# Fitting a nanobody to a TfoX C-terminal domain

A proline, the one amino acid whose side chain closes a ring onto its own backbone, sits in a loop amid a mostly helical patch of this target. Around it, hydrophobic side chains mingle with lysines and a glutamate. The target is a TfoX C-terminal domain-containing protein from Candidatus Peregrinibacteria, possibly just one domain of it, and the binder is a 125-residue nanobody.

Target sequence: MGQLKTLPNIGKKMEKHLSEIGVSTLNDLKKMGALEAWRRIRAKDPQKDCCICALYALEGAIMGIRWHELPEKVKEALREKANEERTASF

Starting nanobody: DVQLVESGGGSVQAGGSLRLSCAASGKTFSLKGMGWFRQAPGKEREGVAAGSTDGGTTYYADSVKGRFTVSLDNAENTVYLQMNSLKPEDTALYYCAANVLNLGTYGREKDYNYWGQGTQVTVSS

Structure prediction before any mutation:
Amino acid sequence: MGQLKTLPNIGKKMEKHLSEIGVSTLNDLKKMGALEAWRRIRAKDPQKDCCICALYALEGAIMGIRWHELPEKVKEALREKANEERTASF
Amino acid sequence: DVQLVESGGGSVQAGGSLRLSCAASGKTFSLKGMGWFRQAPGKEREGVAAGSTDGGTTYYADSVKGRFTVSLDNAENTVYLQMNSLKPEDTALYYCAANVLNLGTYGREKDYNYWGQGTQVTVSS
């Protein structure tokens, strides 16, 4: 639990969200991946309104960098997959 | 960002072997997989072989299984393609590619984010 707060971009609120989907360590997050973790957090959110910035934050945490430092190609790839999720919902 | 540079292409007779190399430079910490695609004249580019940077996954097209071997050297950020028992139908422009998301779809061109310029492989009968 406290281990996740030592990661970049991960605050108390995100740590709580991650614990609710069974992610308590960096290794757990790496195995699940940022996109799947983001999807599961959204699935538990009654409003299903999870900012794309949260997705970038999770990927940055995995890489050990602030989310603003993500290469643009990484952000593009994450946005593309996030948009596929939204367009699949009718 | 990331640059990919292929080498090792050339001409061989059928039954011969070649080894391709692709060195990645730049922000290579972002790469989750590397691999090879090829495009023969008049055909669509197709996946050949790829692997994850964590070593957990490899992919081979059916047409090259048993003849080609992909390997990754993470310390050198380099992917190799050992091509044995080459056939004239292996003649193509071979591209190195790298992806930044671990999606498990290593044969799909659209899941790759960085591309090399290509190196020609020609196999004569």

All structures and outcomes here came from a structural model, so they are plausible predictions that no experiment has checked.

Residues are numbered sequentially along each chain, without an antibody numbering scheme. Mutations are always in the binder, and each trial was made on and compared with the baseline, the best design up to that point.

## Trial 1: F29D and V100T

The binder's Phe29, in CDR1, rested against the target's Met63, Ile65 and Pro71, while Val100, in CDR3, met target Val74. Changing both was predicted to be very harmful, and the model could not place the variant reliably. Both mutations put polar groups against hydrophobic surface, a likely cost, though their shares cannot be separated.

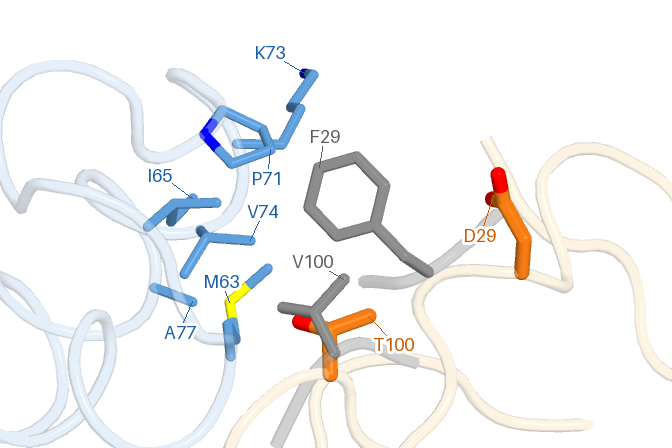
F29D and V100T near target Met63, Pro71 and Val74, with old side chains in gray, new ones in orange and target residues in blue. Only one of the repeated predictions is pictured each time, with dashes for its possible hydrogen bonds; a bond that most other predictions lack is treated as absent in the text.

## Trial 2: F29P

Here Phe29 alone gave up its place on the target's Met63, Ile65 and Pro71. Proline came out behind in the prediction, with no dependable binding mode. It is nonpolar, but probably lacked the aromatic ring's reach, and it also constrains the backbone.

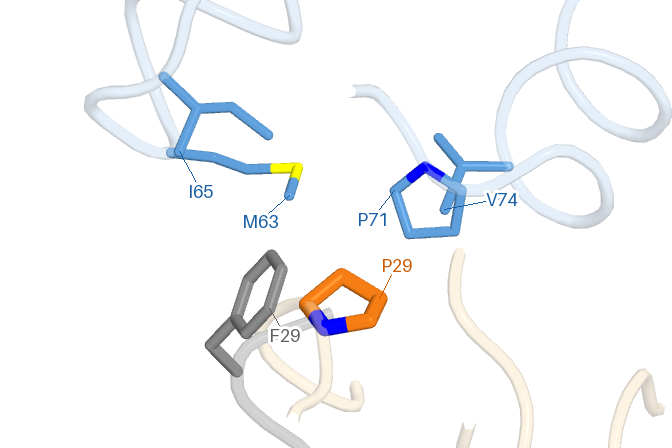
F29P beside target Met63, Ile65, Pro71 and Val74.

## Trial 3: L101H and K110T

In CDR3, Leu101 lay against the target's Ala77 and Leu78, whereas Lys110 had no lasting partner. The pair was computed to be strongly unfavorable and left the complex uncertain. A polar histidine ring plausibly suited that aliphatic patch poorly, although K110T may have contributed.

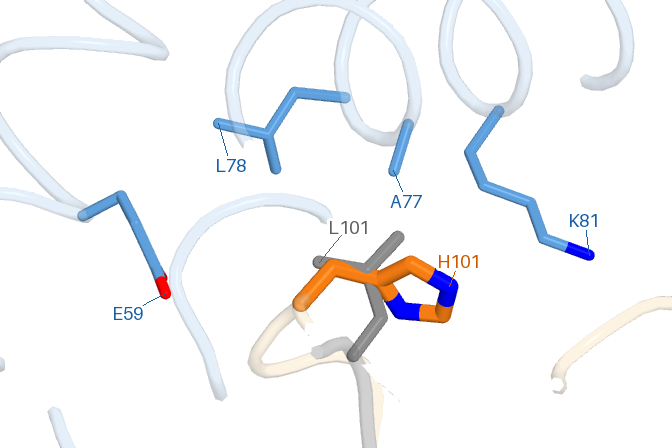
L101H among target Glu59, Ala77, Leu78 and Lys81.

## Trial 4: N113D

Asn113 of CDR3 only brushed the target's Lys73 and Ala77. Aspartate was predicted to be harmful, and no clear docking emerged. A negative charge near a lysine looks attractive, so the contacts do not explain this result.

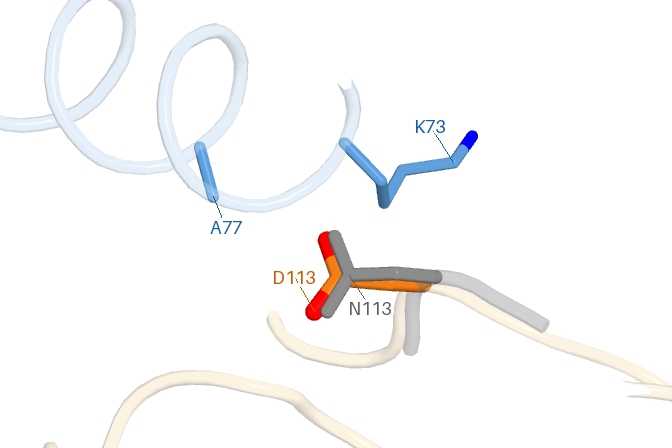
N113D near target Lys73 and Ala77.

## Trial 5: V100Y and N113R

This trial enlarged both Val100, which touched target Val74, and Asn113, which grazed target Lys73 and Ala77. The variant came out behind in the prediction, its position unresolved. Tyrosine may have been too bulky, or arginine unwelcome beside Lys73.

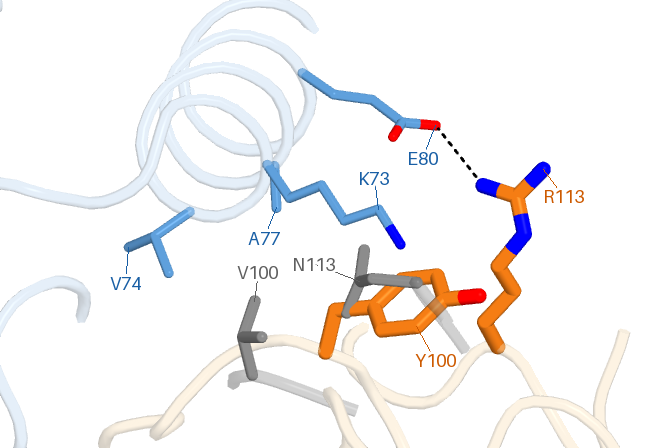
V100Y and N113R with target Lys73, Val74, Ala77 and Glu80.

## Trial 6: V100P and D111G

Val100 leaned on target Val74, and Asp111, also in CDR3, formed a salt bridge with target Lys81. Replacing them was computed to be highly unfavorable, with no trustworthy complex. Glycine cannot make that bridge, and either new residue could have reshaped the loop.

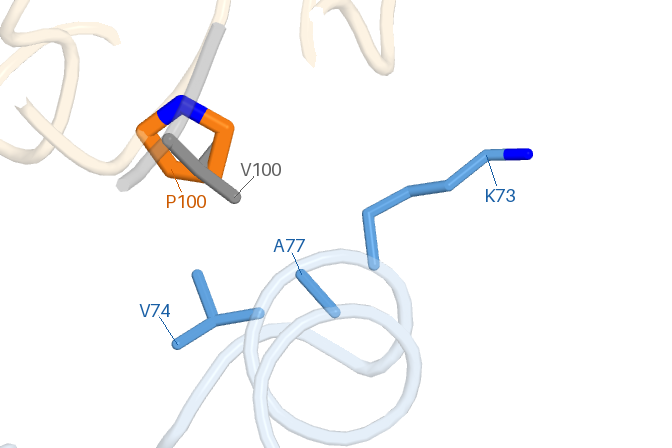
V100P, with the variant overlaid on the earlier design's pose, near target Lys73, Val74 and Ala77.

## Trial 7: K27Y

Lys27 of CDR1 lay against the target's Pro71. Tyrosine was predicted to be harmful, and the model did not settle on an arrangement. Aromatic rings often stack well on proline, so the contacts offer no obvious reason.

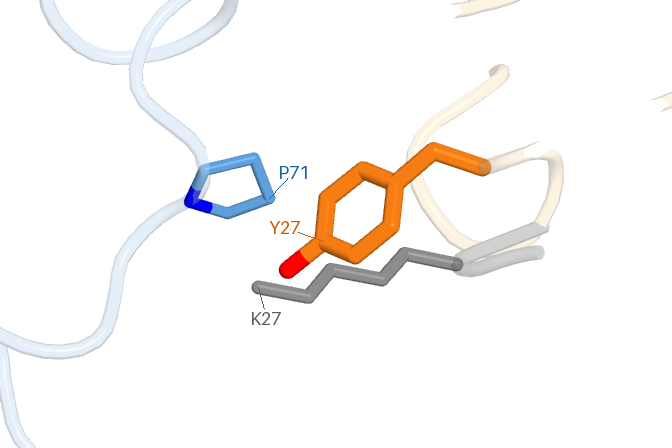
K27Y next to target Pro71.

## Trial 8: K32L

The binder's Lys32, in CDR1, made a salt bridge with the target's Glu59. Leucine came out far behind in the prediction and could not be docked with confidence. As the only mutation, it carried the whole loss, most likely because it left the glutamate without a positive partner.

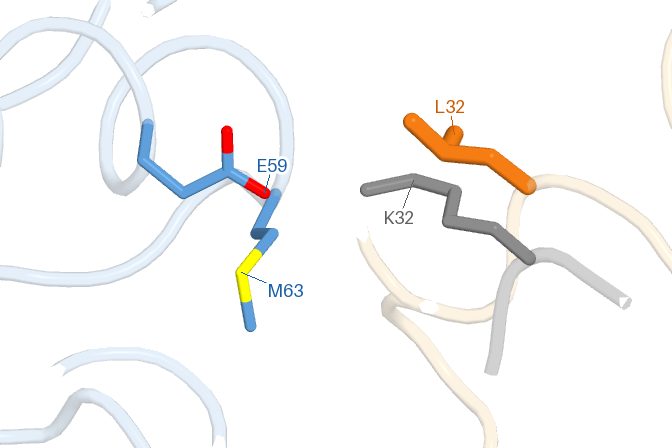
K32L facing target Glu59 and Met63.

## Trial 9: F29L and S30L

Phe29 covered the target's Met63, Ile65 and Pro71, while neighboring Ser30 just reached Met63, Pro71 and Val74. The double leucine was computed to be unfavorable, and its placement was doubtful. Hydrophobicity alone seemed insufficient here, perhaps because the ring's shape mattered or Leu30 fitted poorly.

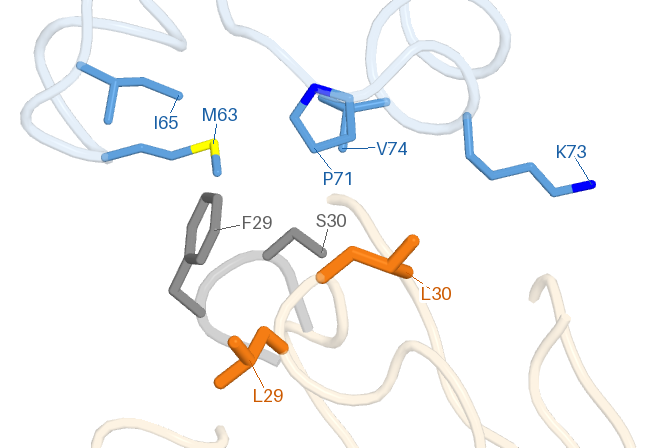
F29L and S30L near target Met63, Ile65, Pro71 and Val74.

## Trial 10: S30M

Ser30, with its faint touch on the target's Met63, Pro71 and Val74, now changed alone. Methionine was predicted to be helpful and entered the baseline.

Met30 nestled against the target's Pro71, Lys73 and Val74, and the binder's Asn113 gained firmer contact with Lys73. A long, flexible, unbranched side chain probably filled space that serine left empty.

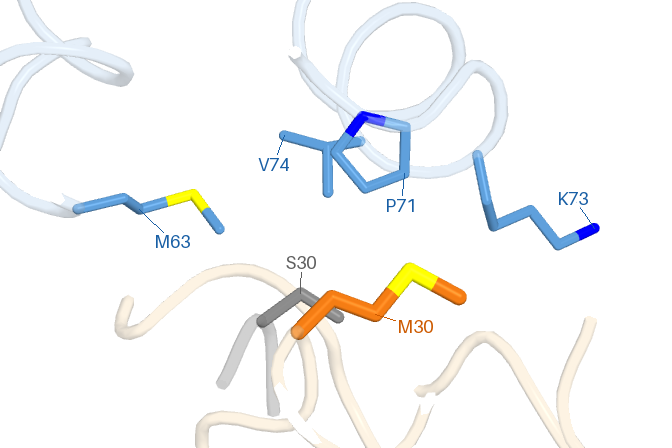
S30M with target Met63, Pro71, Lys73 and Val74.

## Trial 11: T57D and L103F

Thr57, in CDR2, had no steady contact, and Leu103, in CDR3, rested on target Lys81. Together the mutations came out behind in the prediction, without a reliable complex. Either the added charge or the larger ring could have been responsible.

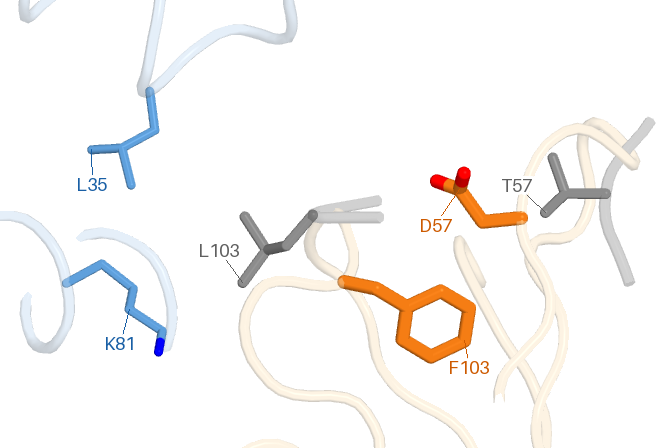
L103F and T57D, shown with target Leu35 and Lys81.

## Trial 12: L103F

This time only Leu103, lying on target Lys81, was replaced. Phenylalanine was computed to be unfavorable, and the docking was again unclear. The ring was therefore enough to cause a loss on this baseline, perhaps because the loop could not accommodate it.

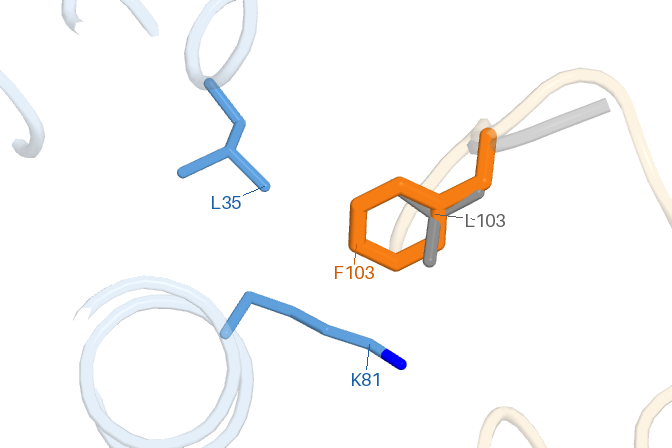
L103F beside target Leu35 and Lys81.

## Trial 13: N99R and L103F

The same replacement of Leu103 at target Lys81 came with a mutation of Asn99, a CDR3 residue with no stable target contact. This combination came out ahead in the prediction, and both mutations were kept.

Phe103 lay against Lys81, as leucine had, and Arg99 found no steady partner on the target. Since L103F alone had lost on the same baseline, arginine made the difference. The contacts do not show how, though it may have supported the loop's shape.

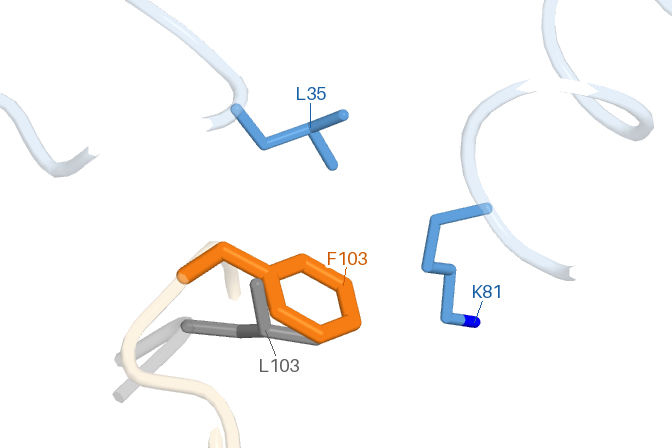
L103F with target Leu35 and Lys81.

## Trial 14: K32I and V100Q

Lys32 was paired with target Glu59, and Val100 by now touched target Lys73 and Val74. Mutating both was predicted to be very harmful, leaving no credible binding mode. Losing the salt bridge, as in trial 8, may have been enough, so glutamine's own effect remained unknown.

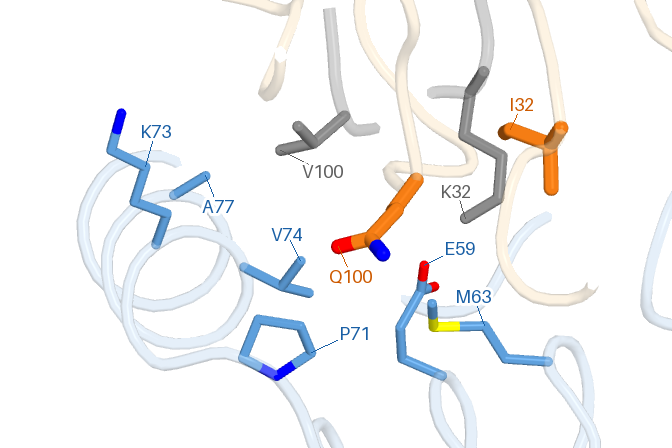
K32I and V100Q near target Glu59, Met63, Lys73 and Val74.

## Trial 15: G104S and G107D

Neither Gly104 nor Gly107, both in CDR3, had a persistent contact with the target. Their replacement was computed to be strongly favorable, and the variant became the baseline.

Ser104 only skimmed the target's Lys31 and Met32, and Asp107 made no steady contact. Elsewhere, the binder's Asp54 gained a salt bridge with target Lys30, and Lys110 gained a backbone hydrogen bond to target Lys81 while giving up a bridge to target Glu84. Close encounters between Lys81 and the like charges of binder Arg108 and Lys110 disappeared.

Replacing flexible glycines may have steadied CDR3 in a better-fitting shape, but neither mutation can be credited alone.

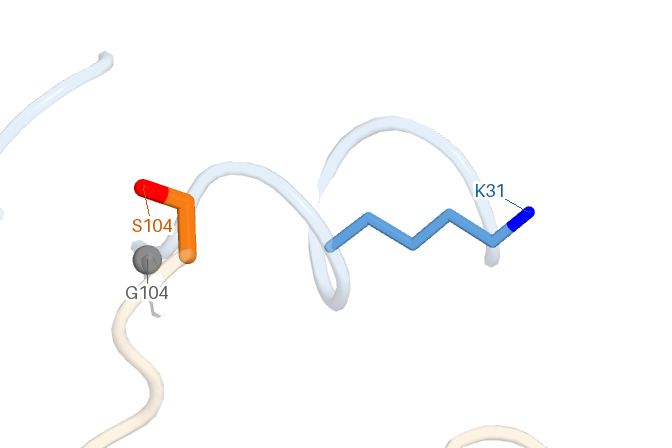
G104S near target Lys31, with the old binder overlaid on the new pose.

## Trial 16: T57D and V100L

Thr57 still lacked a partner, and Val100 sat on target Val74. The two mutations were predicted to be helpful and were carried forward.

Asp57 formed a salt bridge with target Lys31, and Leu100 reached target Lys73 and Ala77. Either could explain the gain: the acid complemented a pair of adjacent lysines, while leucine extended an aliphatic contact without adding polarity or a ring.

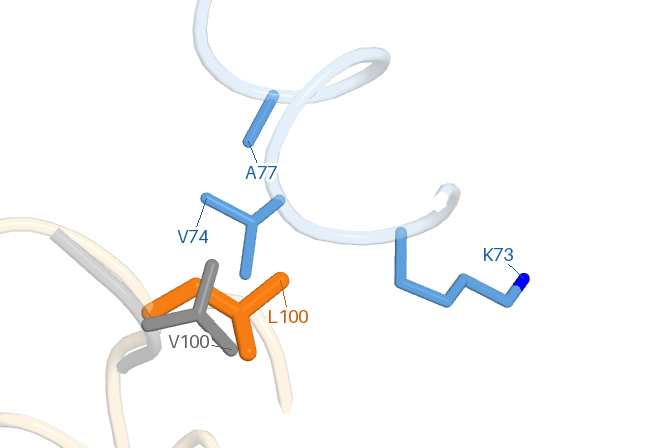
V100L against target Lys73, Val74 and Ala77.

## Trial 17: F103L and N113R

Phe103 lay on target Lys81, and Asn113 lightly touched target Ala77. Restoring leucine while adding arginine came out far behind in the prediction.

Leu103 still met Lys81, and Arg113 formed salt bridges with target Glu76 and Glu80. However, the binder's Asp54 and Asn102 both lost target Lys30. Lys110 traded its backbone hydrogen bond for the old Glu84 bridge, and Arg108 again approached Lys81. The new bridges apparently could not offset this wider shift.

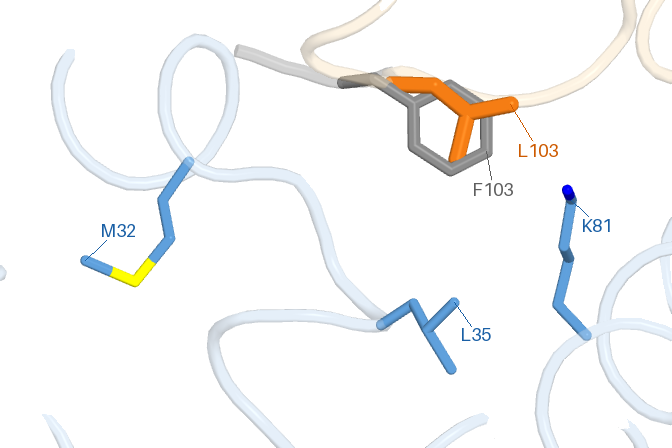
F103L with target Met32, Leu35 and Lys81.

## Trial 18: F103Y and D111Y

Phe103 and Asp111 both engaged target Lys81, one through nonpolar contact and the other through charge. Tyrosines in their places were computed to be unfavorable.

Tyr103 only grazed the target's Lys31, Leu35 and Lys81, and Tyr111 had no steady contact. The binder's Asn102 gained a hydrogen bond to the backbone of target Lys30, but that probably did not repay the loosened hold on Lys81.

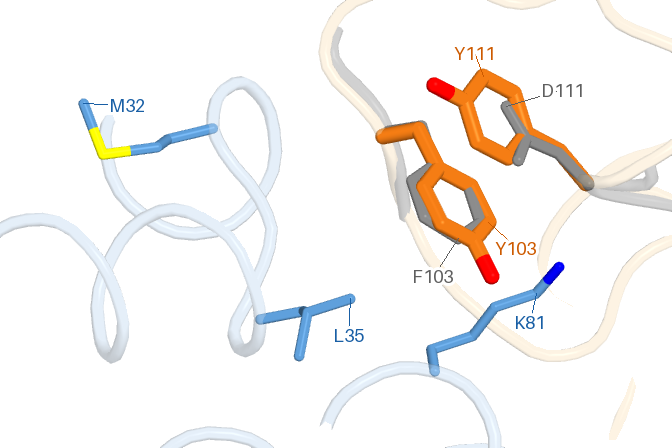
F103Y and D111Y near target Met32, Leu35 and Lys81.

## Trial 19: L100V and F103L

Leu100 touched target Lys73 and Ala77, and Phe103 touched target Lys81. Returning both to their starting residues was predicted to be very harmful.

Val100 met Lys73 and Val74, Leu103 stayed on Lys81, and the binder's Tyr114 gained contact with Lys73. As in trial 17, the Lys30 contacts and Lys110's backbone hydrogen bond vanished, while the Glu84 bridge and Arg108's closeness to Lys81 returned. The shared F103L suggests that the ring helped maintain the remodelled interface, although it was never reverted alone.

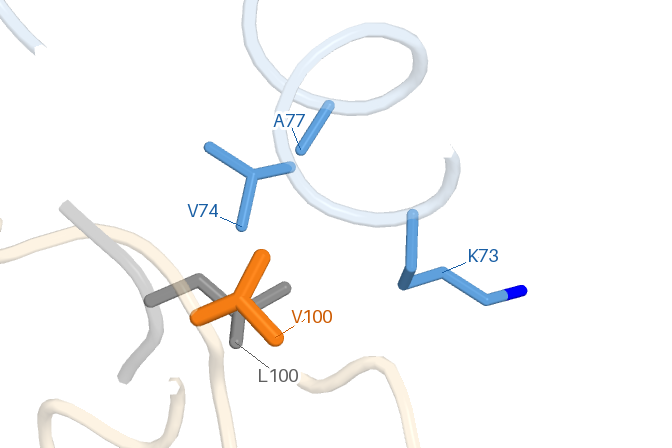
L100V beside target Lys73, Val74 and Ala77.

## What this target wants from a binder

The best design was the one from trial 16, carrying S30M, T57D, N99R, V100L, L103F, G104S and G107D. It came out far ahead of the start in the prediction, with a confidently modelled interface.

Final nanobody: DVQLVESGGGSVQAGGSLRLSCAASGKTFMLKGMGWFRQAPGKEREGVAAGSTDGGDTYYADSVKGRFTVSLDNAENTVYLQMNSLKPEDTALYYCAARLLNFSTYDREKDYNYWGQGTQVTVSS

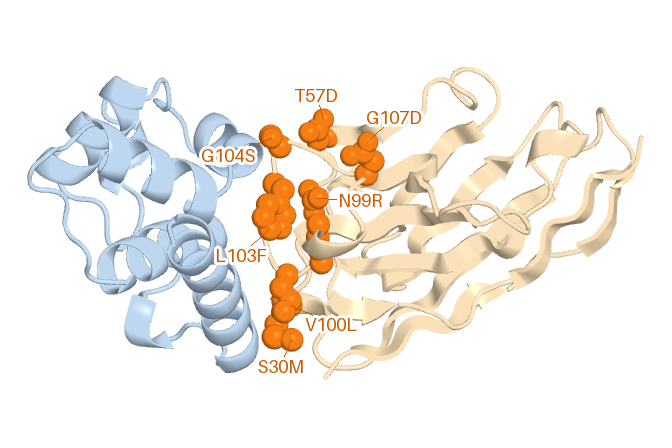
The whole final complex, with the target in pale blue, the binder in pale orange and side chains that differ from the start as orange spheres.

The predictions favor nonpolar side chains of particular shapes: aromatic Phe29 on the target's Pro71, flexible Met30 across Pro71, Lys73 and Val74, and aliphatic Leu100 and Leu101 along the helical stretch bearing Lys73, Ala77 and Leu78.

They also favor matched charges. The binder's Lys32 answers target Glu59, while its Asp54, Asp57 and Asp111 answer target Lys30, Lys31 and Lys81. Asn102 adds contact with Lys30, and Lys81 also takes Phe103's ring and a backbone hydrogen bond with Lys110. That ring was favored only in designs containing Arg99, and Ser104 and Asp107 helped as a pair despite little direct contact.

The predictions argue against removing Lys32's charge, replacing Phe29's ring, or introducing Tyr27 or Asp113. With less certainty, since these changes came in pairs, they discourage polar, aromatic or proline residues at position 100, histidine at 101, arginine at 113, and losing Asp111 or, once the loop is remodelled, Phe103.